The target was the maltose regulon regulatory protein MalI from Enterobacteriaceae, possibly a single domain of it: MLPRASYLDDVDLIRPDNMQAAQLVTEHLIRRGHQRIAWLGGQSASLTRAERVGGYCATLLKYGLPFHSEWVLECESSQKQAAEAMTGLLRQNPTITAVLCYNNVVATGALVRSVTGWKTERGRWRRELL

The starting design was an 88-residue minibinder: MKRKVNKILASVSEGVKRAFIDITEEEDDGSKIDVIQWIEYDPENPDYSDEEKKENKETLEKIFKVLFDDSLSEKEKKKKILKILGLD

Modelled complex:
């Protein structure tokens, strides 16, 4: 029996391009119930980014969700810049529930920096919420 | 702080390997954010340095080995993948 998580690699005779991959993951988030989905990372000069953001936008449109340009942020692929951009994104748009990241470095910055780097005072932050 | 893998999507085609890992990060106050990890080995993509390509290749090899291990439950695979990512 094939693992469900690796299902795509057994039967993909045609690799999803950047747009198709972004459509797949955006649709996954929508099917999980997300309506407020942001995009973080990549630079406007990158054709790869344009294709991936294009797939994100096309999928929002397919499901009748509005596009918010302020939820699509550029940043360099560095953990520091991704953490800074993620922090600003969530501060200005606290109702966002999901973030698509341009690549692994950006996603790591968004997760690790928001937990360890930018939240070095997280004891203070958690204490204020509790 | 808690992290949970919701879904892993993987593909391999024409020398490019990809894994998309949907991770929920939950704070102690119950607030949540989902972040999609996009891990890719594409030897011809100039957006990645040689060191990033090497690291991503090694990470994807570990992830794919877990995904193809039929002795593991889906829950066990998700736990091992969080550990591979350093997010456990």
């Amino acid at each position: 029996m094939l693992p469900r998580a690796s299902y795509l690699d057994d039967v993909d005779l045609i690799r999803p391009d950047n747009m198709q991959a972004a459509q797949l993951v955006t649709e996954h988030l929508i099917r999980r119930g997300h309506q407020r989905i942001a995009w973080l990372g990549g630079q406007s000069a990158s054709l790869t980014r344009a294709e991936r953001v294009g797939g994100y936008c096309a999928t929002l449109l397919k499901y009748g969700l509005p596009f918010h340009s302020e939820w699509v942020l550029e940043c360099e692929s560095s953990q520091k810049q991704a953490a800074e951009a993620m922090t600003g994104l969530l501060r200005q748009n606290p109702t966002i529930t999901a973030v698509l990241c341009y690549n692994n470095v950006v996603a790591t910055g968004a997760l690790v920096r928001s937990v360890t780097g930018w939240k070095t005072e997280r004891g203070r932050w958690r204490r204020e919420l509790l | 702080m808690k992290r949970k893998v919701n879904k892993i999507l993987a593909s391999v085609s024409e020398g490019v390997k990809r894994a998309f890992i949907d991770i929920t990060e939950e704070e102690d106050d119950g607030s949540k954010i989902d972040v999609i990890q996009w891990i890719e080995y594409d030897p011809e993509n100039p957006d990645y340095s040689d060191e990033e390509k090497k690291e991503n290749k090694e990470t994807l090899e570990k992830i794919f080995k877990v995904l193809f291990d039929d002795s593991l439950s889906e829950k066990e695979k998700k736990k091992k993948i969080l550990k591979i990512l350093g997010l456990d």

At the site, the binder's third strand paired with the target strand containing Val99, through backbone hydrogen bonds from binder Asp34 and Ile36. Its other strands lay against the target helix bearing Val25, His28 and Arg32 and reached toward target Arg15 and Leu111. Nothing was measured in a laboratory: all structures and outcomes here were computed. Each variant was compared with the parent sequence, meaning the best design up to that point.

With L9W and F64H, the binder likely ranked alongside the parent sequence. In the binder's first strand, Leu9 had only grazed target Val25, whereas the larger tryptophan rested against both Val25 and His28. Binder position 64, in a helix, made no lasting contact in either form. The pose shifted and binder Ser13 left target Arg15, which may have offset the added packing. Neither edit was kept.

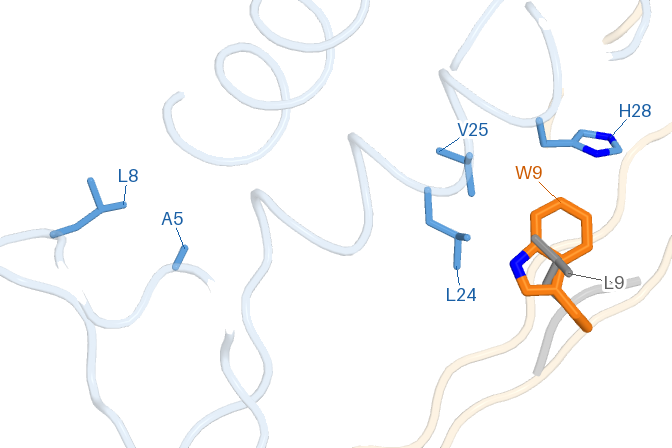
L9W near target Leu24, Val25 and His28, with the old side chain in gray, the new one in orange and target residues in blue. In every panel, a dashed line is a polar contact in that particular model; the description keeps to bonds found in a majority of the models.

L9V with I33F seemed, in the model, to leave affinity intact. The shorter Val9 no longer reached the target. In the binder's third strand, Phe33 kept the isoleucine's contacts, including target Leu90, Ile96 and Val99, and added Met86. This largely nonpolar patch evidently had room for a ring, but the pair brought no net gain and was dropped.

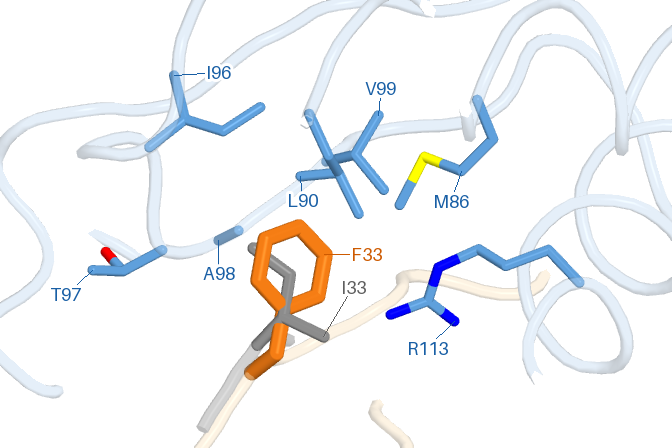
I33F with target Met86, Leu90, Ile96 and Val99.

Y48F, E52N and N56D together were predicted to weaken binding. Binder Tyr48, in a loop, and Glu52, in the first helix, lost their faint contacts. Nearby, binder Asn56 had hydrogen-bonded to target Asn104, and aspartate, which cannot donate through its side chain, did not. The pose also moved, costing binder Arg18 its bond to the backbone of target Pro16. Either lost bond may have mattered, and the parent sequence stayed.

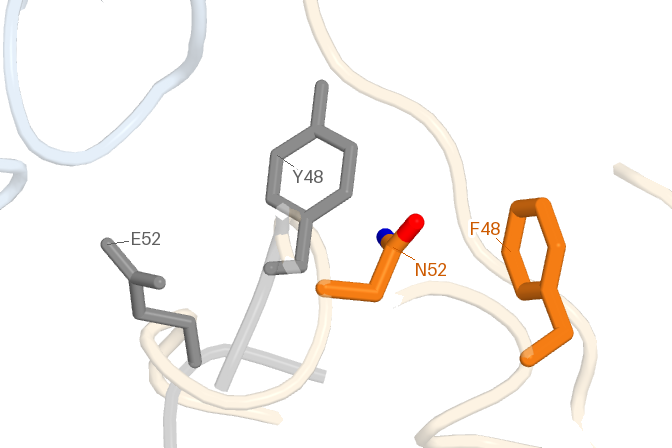
Y48F and E52N, with the old binder laid onto the new pose and no target residue close enough to be drawn.

On the prediction for D28F, E52G and L67M, binding would be much weaker. The variant could not be placed on the target with confidence. Binder Asp28, in a loop, and Leu67, in a helix, had made no stable contact, and Glu52 only a marginal one, so the old contacts did not explain the result. Glycine tends to destabilize helices, making damage to the binder's own fold one possibility. The edits were discarded.

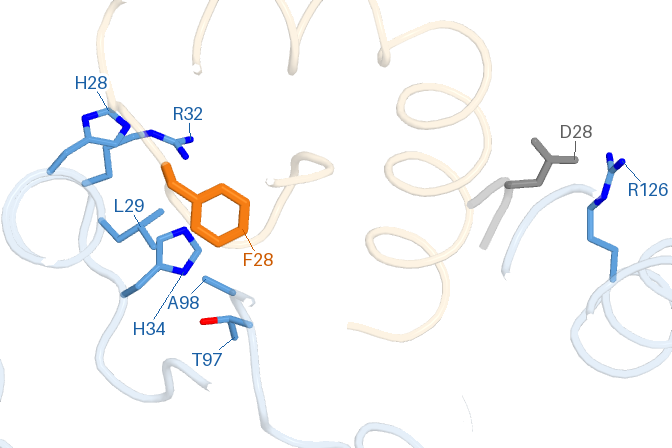
D28F near target Arg32, His34 and Thr97, with the variant laid onto the earlier design's pose.

With L9F and D34Q, the binder was expected to rank below the parent sequence. Phe9 settled against target Leu24 and His28. Gln34 preserved the strand pairing and a hydrogen bond to target His34, but a neutral amide could not maintain the aspartate's salt bridge with target Arg32. That lost charge pair was a plausible cause, and the variant was set aside.

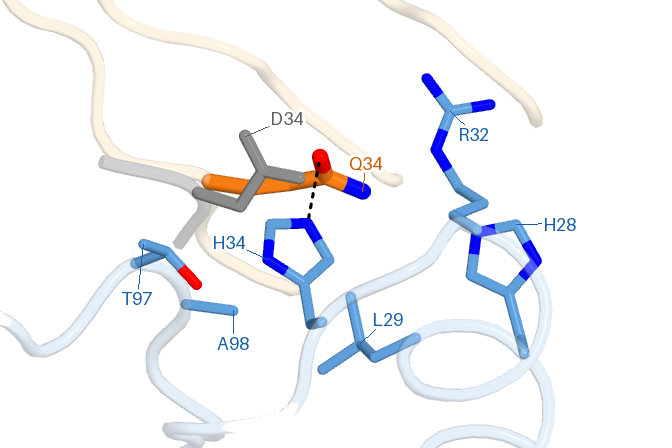
D34Q with target Leu29, Arg32, His34 and Thr97.

L9F combined with I33L appeared to enhance predicted affinity. Phe9 again met target Leu24 and His28, which the leucine had not reached. In a shifted pose, binder Leu33 held on to target Leu90, Ile96 and Thr97 but gave up Ala98 and Val99. Because L9F featured in both this variant and the previous one, its partner edits probably accounted for the difference, though its own contribution remained unknown. L9F and I33L entered the parent sequence.

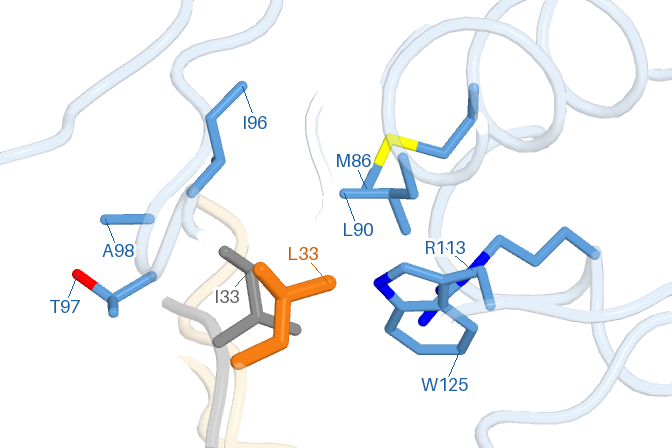
I33L with target Met86, Leu90, Ile96 and Thr97.

W38G and L87P were computed to weaken binding greatly. Binder Trp38, in the third strand, had covered target Ala21, Arg52 and Asn103; glycine retained only the backbone bond to Asn104. Near the binder's C terminus, Pro87 lost the leucine's packing on target Leu111, and the pose shifted. Glycine's poor fit in strands, the absence of any side chain there or the proline could each have contributed. Neither edit was retained.

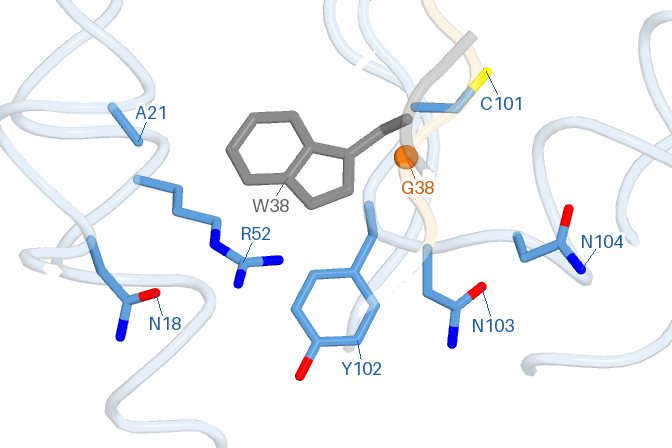
W38G with target Ala21, Arg52, Asn103 and Asn104.

On this prediction, Q37M alone would make binding stronger. Binder Gln37 had lain against target Asn104 and Ala107 and hydrogen-bonded to Thr108. Methionine kept the packing without that bond, while its neighbors gained: binder Val35 reached target Ala107, and binder Ile36 formed a backbone bond with target Cys101. A nonpolar side chain apparently suited the surface around Ala107 and allowed fuller strand pairing. Q37M was carried forward.

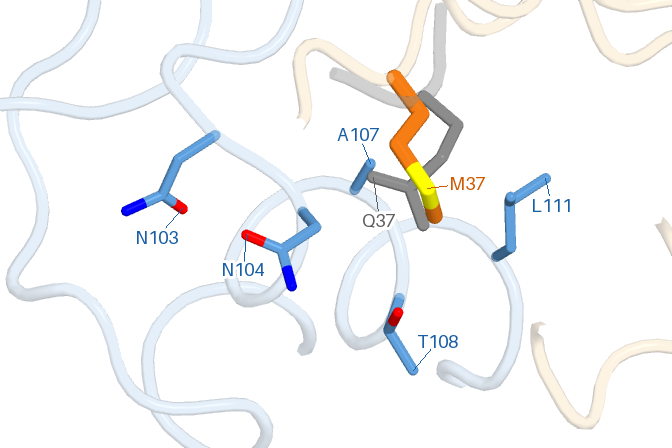
Q37M with target Asn104, Ala107 and Thr108.

With E27Y and W38Q, the binder likely ranked above the parent sequence. In the binder's second strand, position 27 exchanged a salt bridge with target Arg113 for tyrosine packing on Thr116. Binder Gln38 lost the tryptophan's contacts with target Ala21 and Ala22 but stayed against Arg52 and kept the backbone bond to Asn104. These contacts did not readily explain the gain. They did suggest that losing the ring was not enough to account for the earlier glycine variant's decline. Both edits were kept.

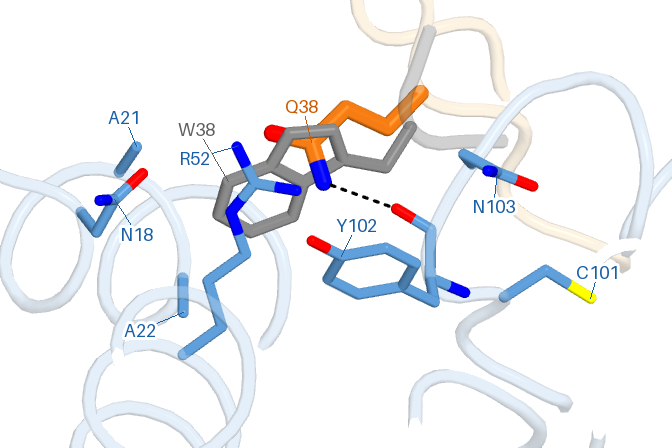
W38Q with target Ala21, Ala22 and Arg52.

D22N with M37L seemed to leave the modelled affinity unchanged. Binder Asn22, in the second strand, still bonded to target His28 and replaced the aspartate's salt bridge to Arg32 with a hydrogen bond. Binder Leu37 touched target Asn104 and Ala107 just as methionine had. Both edits preserved much of the local chemistry, which probably explained the tie, and the parent sequence stood.

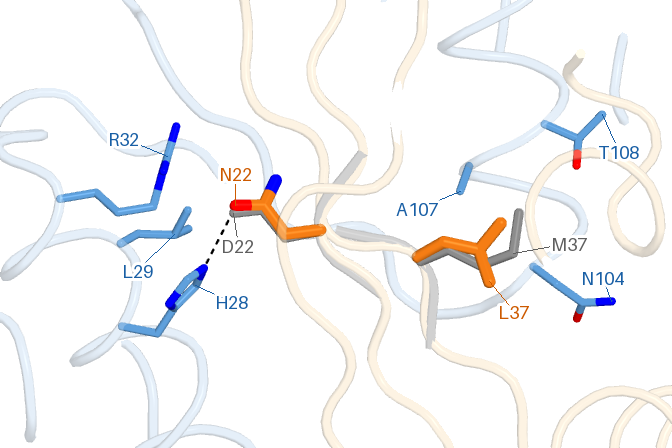
D22N and M37L with target His28, Arg32, Asn104 and Ala107.

N45R, in a binder loop, weakened predicted binding. Asn45 had sat at the edge of contact with target Thr48 and Tyr102. Arginine packed on Thr48 and hydrogen-bonded to Tyr102, but it also brought a positive charge close to target Arg52, and binder Asp47 lost its bond to target Ser46. Repulsion and that lost bond likely outweighed the new contacts, so Asn45 remained.

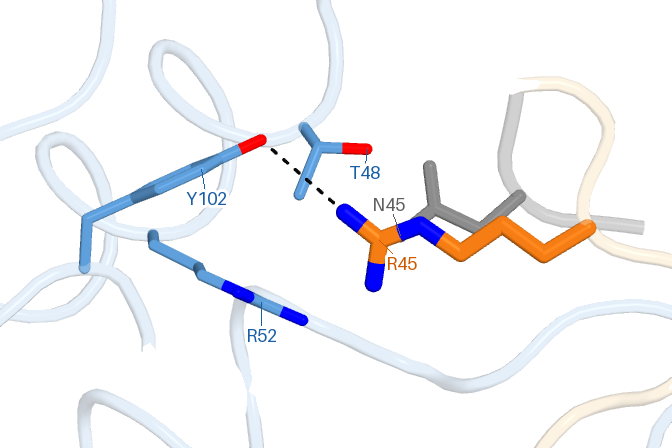
N45R with target Thr48, Arg52 and Tyr102.

According to the prediction, S13E, R18E and K78H would make binding no different. Binder Arg18, in the second strand, had bonded to target Asn18 and the backbone of Pro16 despite lying near the like-charged Arg52. Glutamate removed the repulsion and the bonds together, perhaps an even trade. Binder Glu13 only brushed target Arg15, and binder position 78 stayed clear of the interface. None of the edits was adopted.

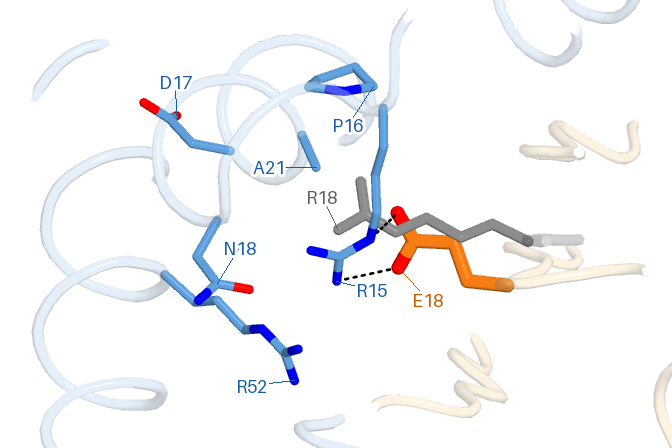
R18E with target Arg15, Pro16, Asn18 and Arg52.

With I36A alone, the binder was predicted to rank below the parent sequence. Binder Ile36, in the middle of the paired strand, had packed against target Val25, Leu29 and Leu100. Alanine kept the backbone bonds to target Val99 and Cys101 but reached only Leu100 within that hydrophobic cluster. Strand pairing thus appeared to need the support of a side chain that filled the space beside it. Ile36 was retained.

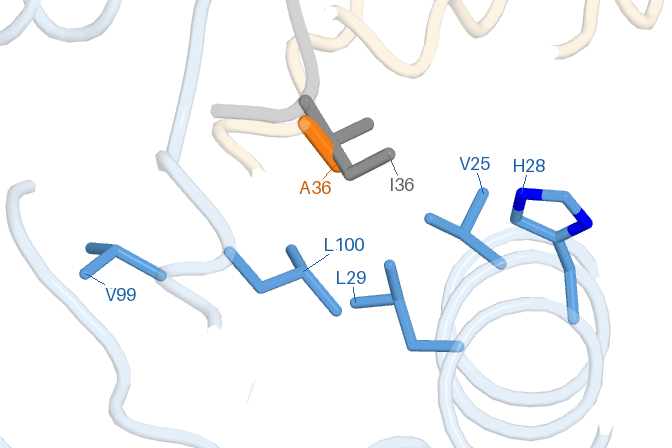
I36A with target Val25, Leu29 and Leu100.

V12K, S13E and E25Q together seemed to enhance the computed affinity. Binder position 12 made no persistent contact before or after. Binder Glu13, this time with Arg18 in place, traded the serine's packing on target Pro16 for a salt bridge with Arg15. In the second strand, Gln25 gave up a bond to target Ser114 for one to the backbone of Leu111, which an amide can donate and a carboxylate cannot. Binder Tyr27 also gained target Val115 and Trp118. No edit could be credited separately, and all three joined the parent sequence.

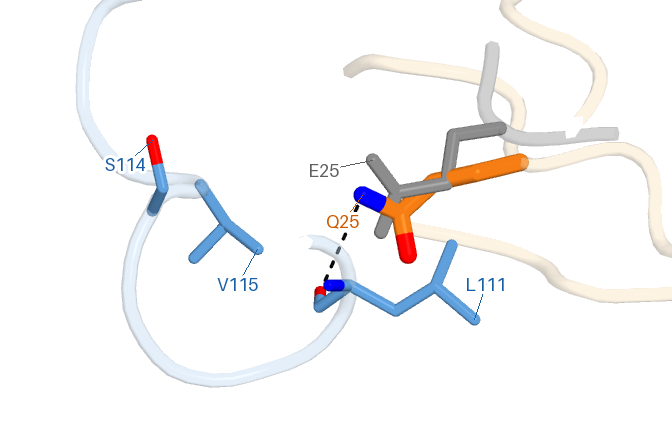
E25Q with target Leu111, Ser114 and Val115.

S31R and L33K, both in the binder's third strand, were expected to weaken binding. The small Ser31 had hydrogen-bonded to target Thr120 and nestled against Trp125, whereas arginine made no lasting contact. Binder Lys33 found backbone bonds to target Pro94 and Ile96 but lost the leucine's packing on Met86 and Trp125. Long, charged side chains seemed poorly matched to this corner, although their effects could not be separated. The variant was dropped.

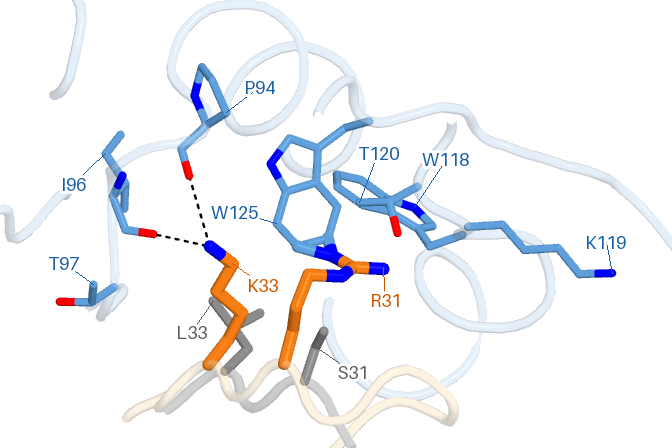
S31R and L33K with target Pro94, Ile96, Thr120 and Trp125.

On the prediction for K7V and D22Q, binding would be about the same. Binder Val7 lost the lysine's contact with target His28. Binder Gln22 kept a hydrogen bond to that histidine but not the salt bridge with target Arg32. Meanwhile binder Ile8 came to rest on target Val25 and His28, possibly compensating. Together with the asparagine variant, this suggested that a charge at binder position 22 was dispensable. The parent sequence was unchanged.

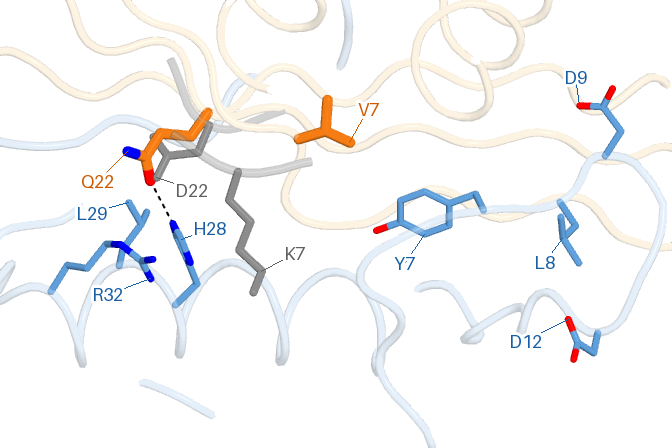
D22Q and K7V with target His28, Leu29 and Arg32.

With Q25F and K32I, the binder likely ranked far below the parent sequence. Binder Phe25 packed on target Leu111 and Val115 but could not hydrogen-bond to the Leu111 backbone, and binder Arg3 lost its bond there too. Binder Ile32 met target His34, where lysine had only skimmed Thr97 and Trp125. Farther away, binder Arg18 lost its bond to target Asn18. The added nonpolar contact may have been a poor exchange for these bonds, though the size of the drop was not fully explained. Both edits were discarded.

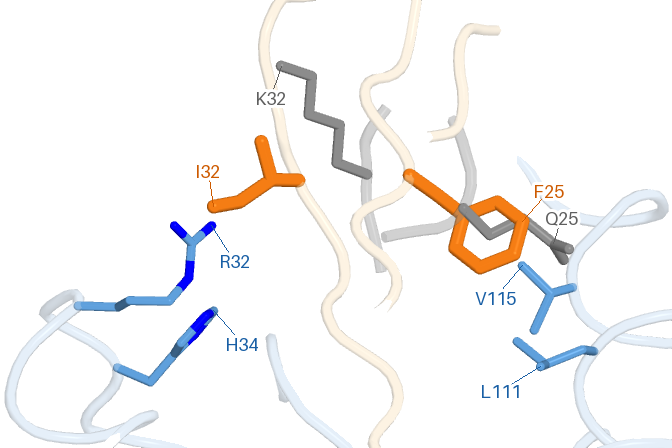
Q25F and K32I with target Arg32, His34, Leu111 and Val115.

The best design overall carried L9F, V12K, S13E, E25Q, E27Y, I33L, Q37M and W38Q. It ranked far above the starting design, with a confidently predicted interface: MKRKVNKIFASKEEGVKRAFIDITQEYDDGSKLDVIMQIEYDPENPDYSDEEKKENKETLEKIFKVLFDDSLSEKEKKKKILKILGLD

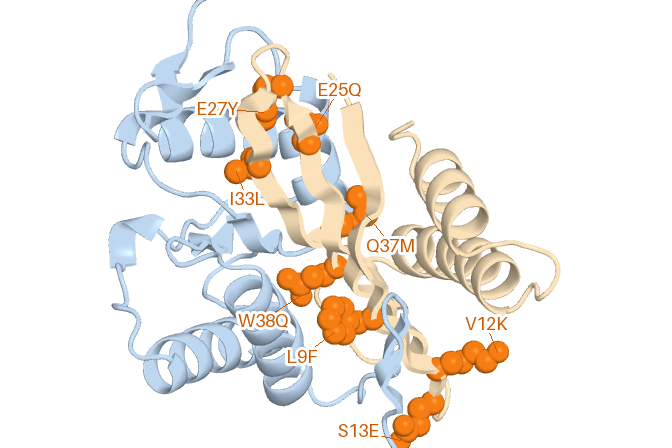
The final complex, with the target in pale blue, the binder in pale orange and the side chains that differ from the start as orange spheres.

For this target, the predictions favored a binder whose third strand, from position 34 to 38, paired with the target backbone and supported that pairing with suitable side chains. The clearest preferences came from single edits: a bulky hydrophobic residue at binder position 36, against target Leu29 and Leu100, and a nonpolar one at 37, over target Ala107, where methionine served and leucine appeared acceptable.

Less certainly, since their edits came in groups, the predictions favored aspartate at binder position 34 for target Arg32, glutamate at 13 for target Arg15, and a hydrogen-bond donor at 25 for the backbone of target Leu111. They also favored a small polar residue at 31 beside target Thr120, leucine at 33 near target Met86 and Trp125, and aromatic rings at 9 and 27, facing target His28 and Trp118 respectively. Glutamine sufficed at binder position 38, and position 22 tolerated amides that still bonded to target His28.

The predictions argued against shrinking binder position 36 or adding a positive charge at 45, near target Arg52. More tentatively, they disfavored glycine in the paired strand or first helix, long basic side chains at 31 and 33, and giving up the hydrogen bond at 25 for extra hydrophobic bulk.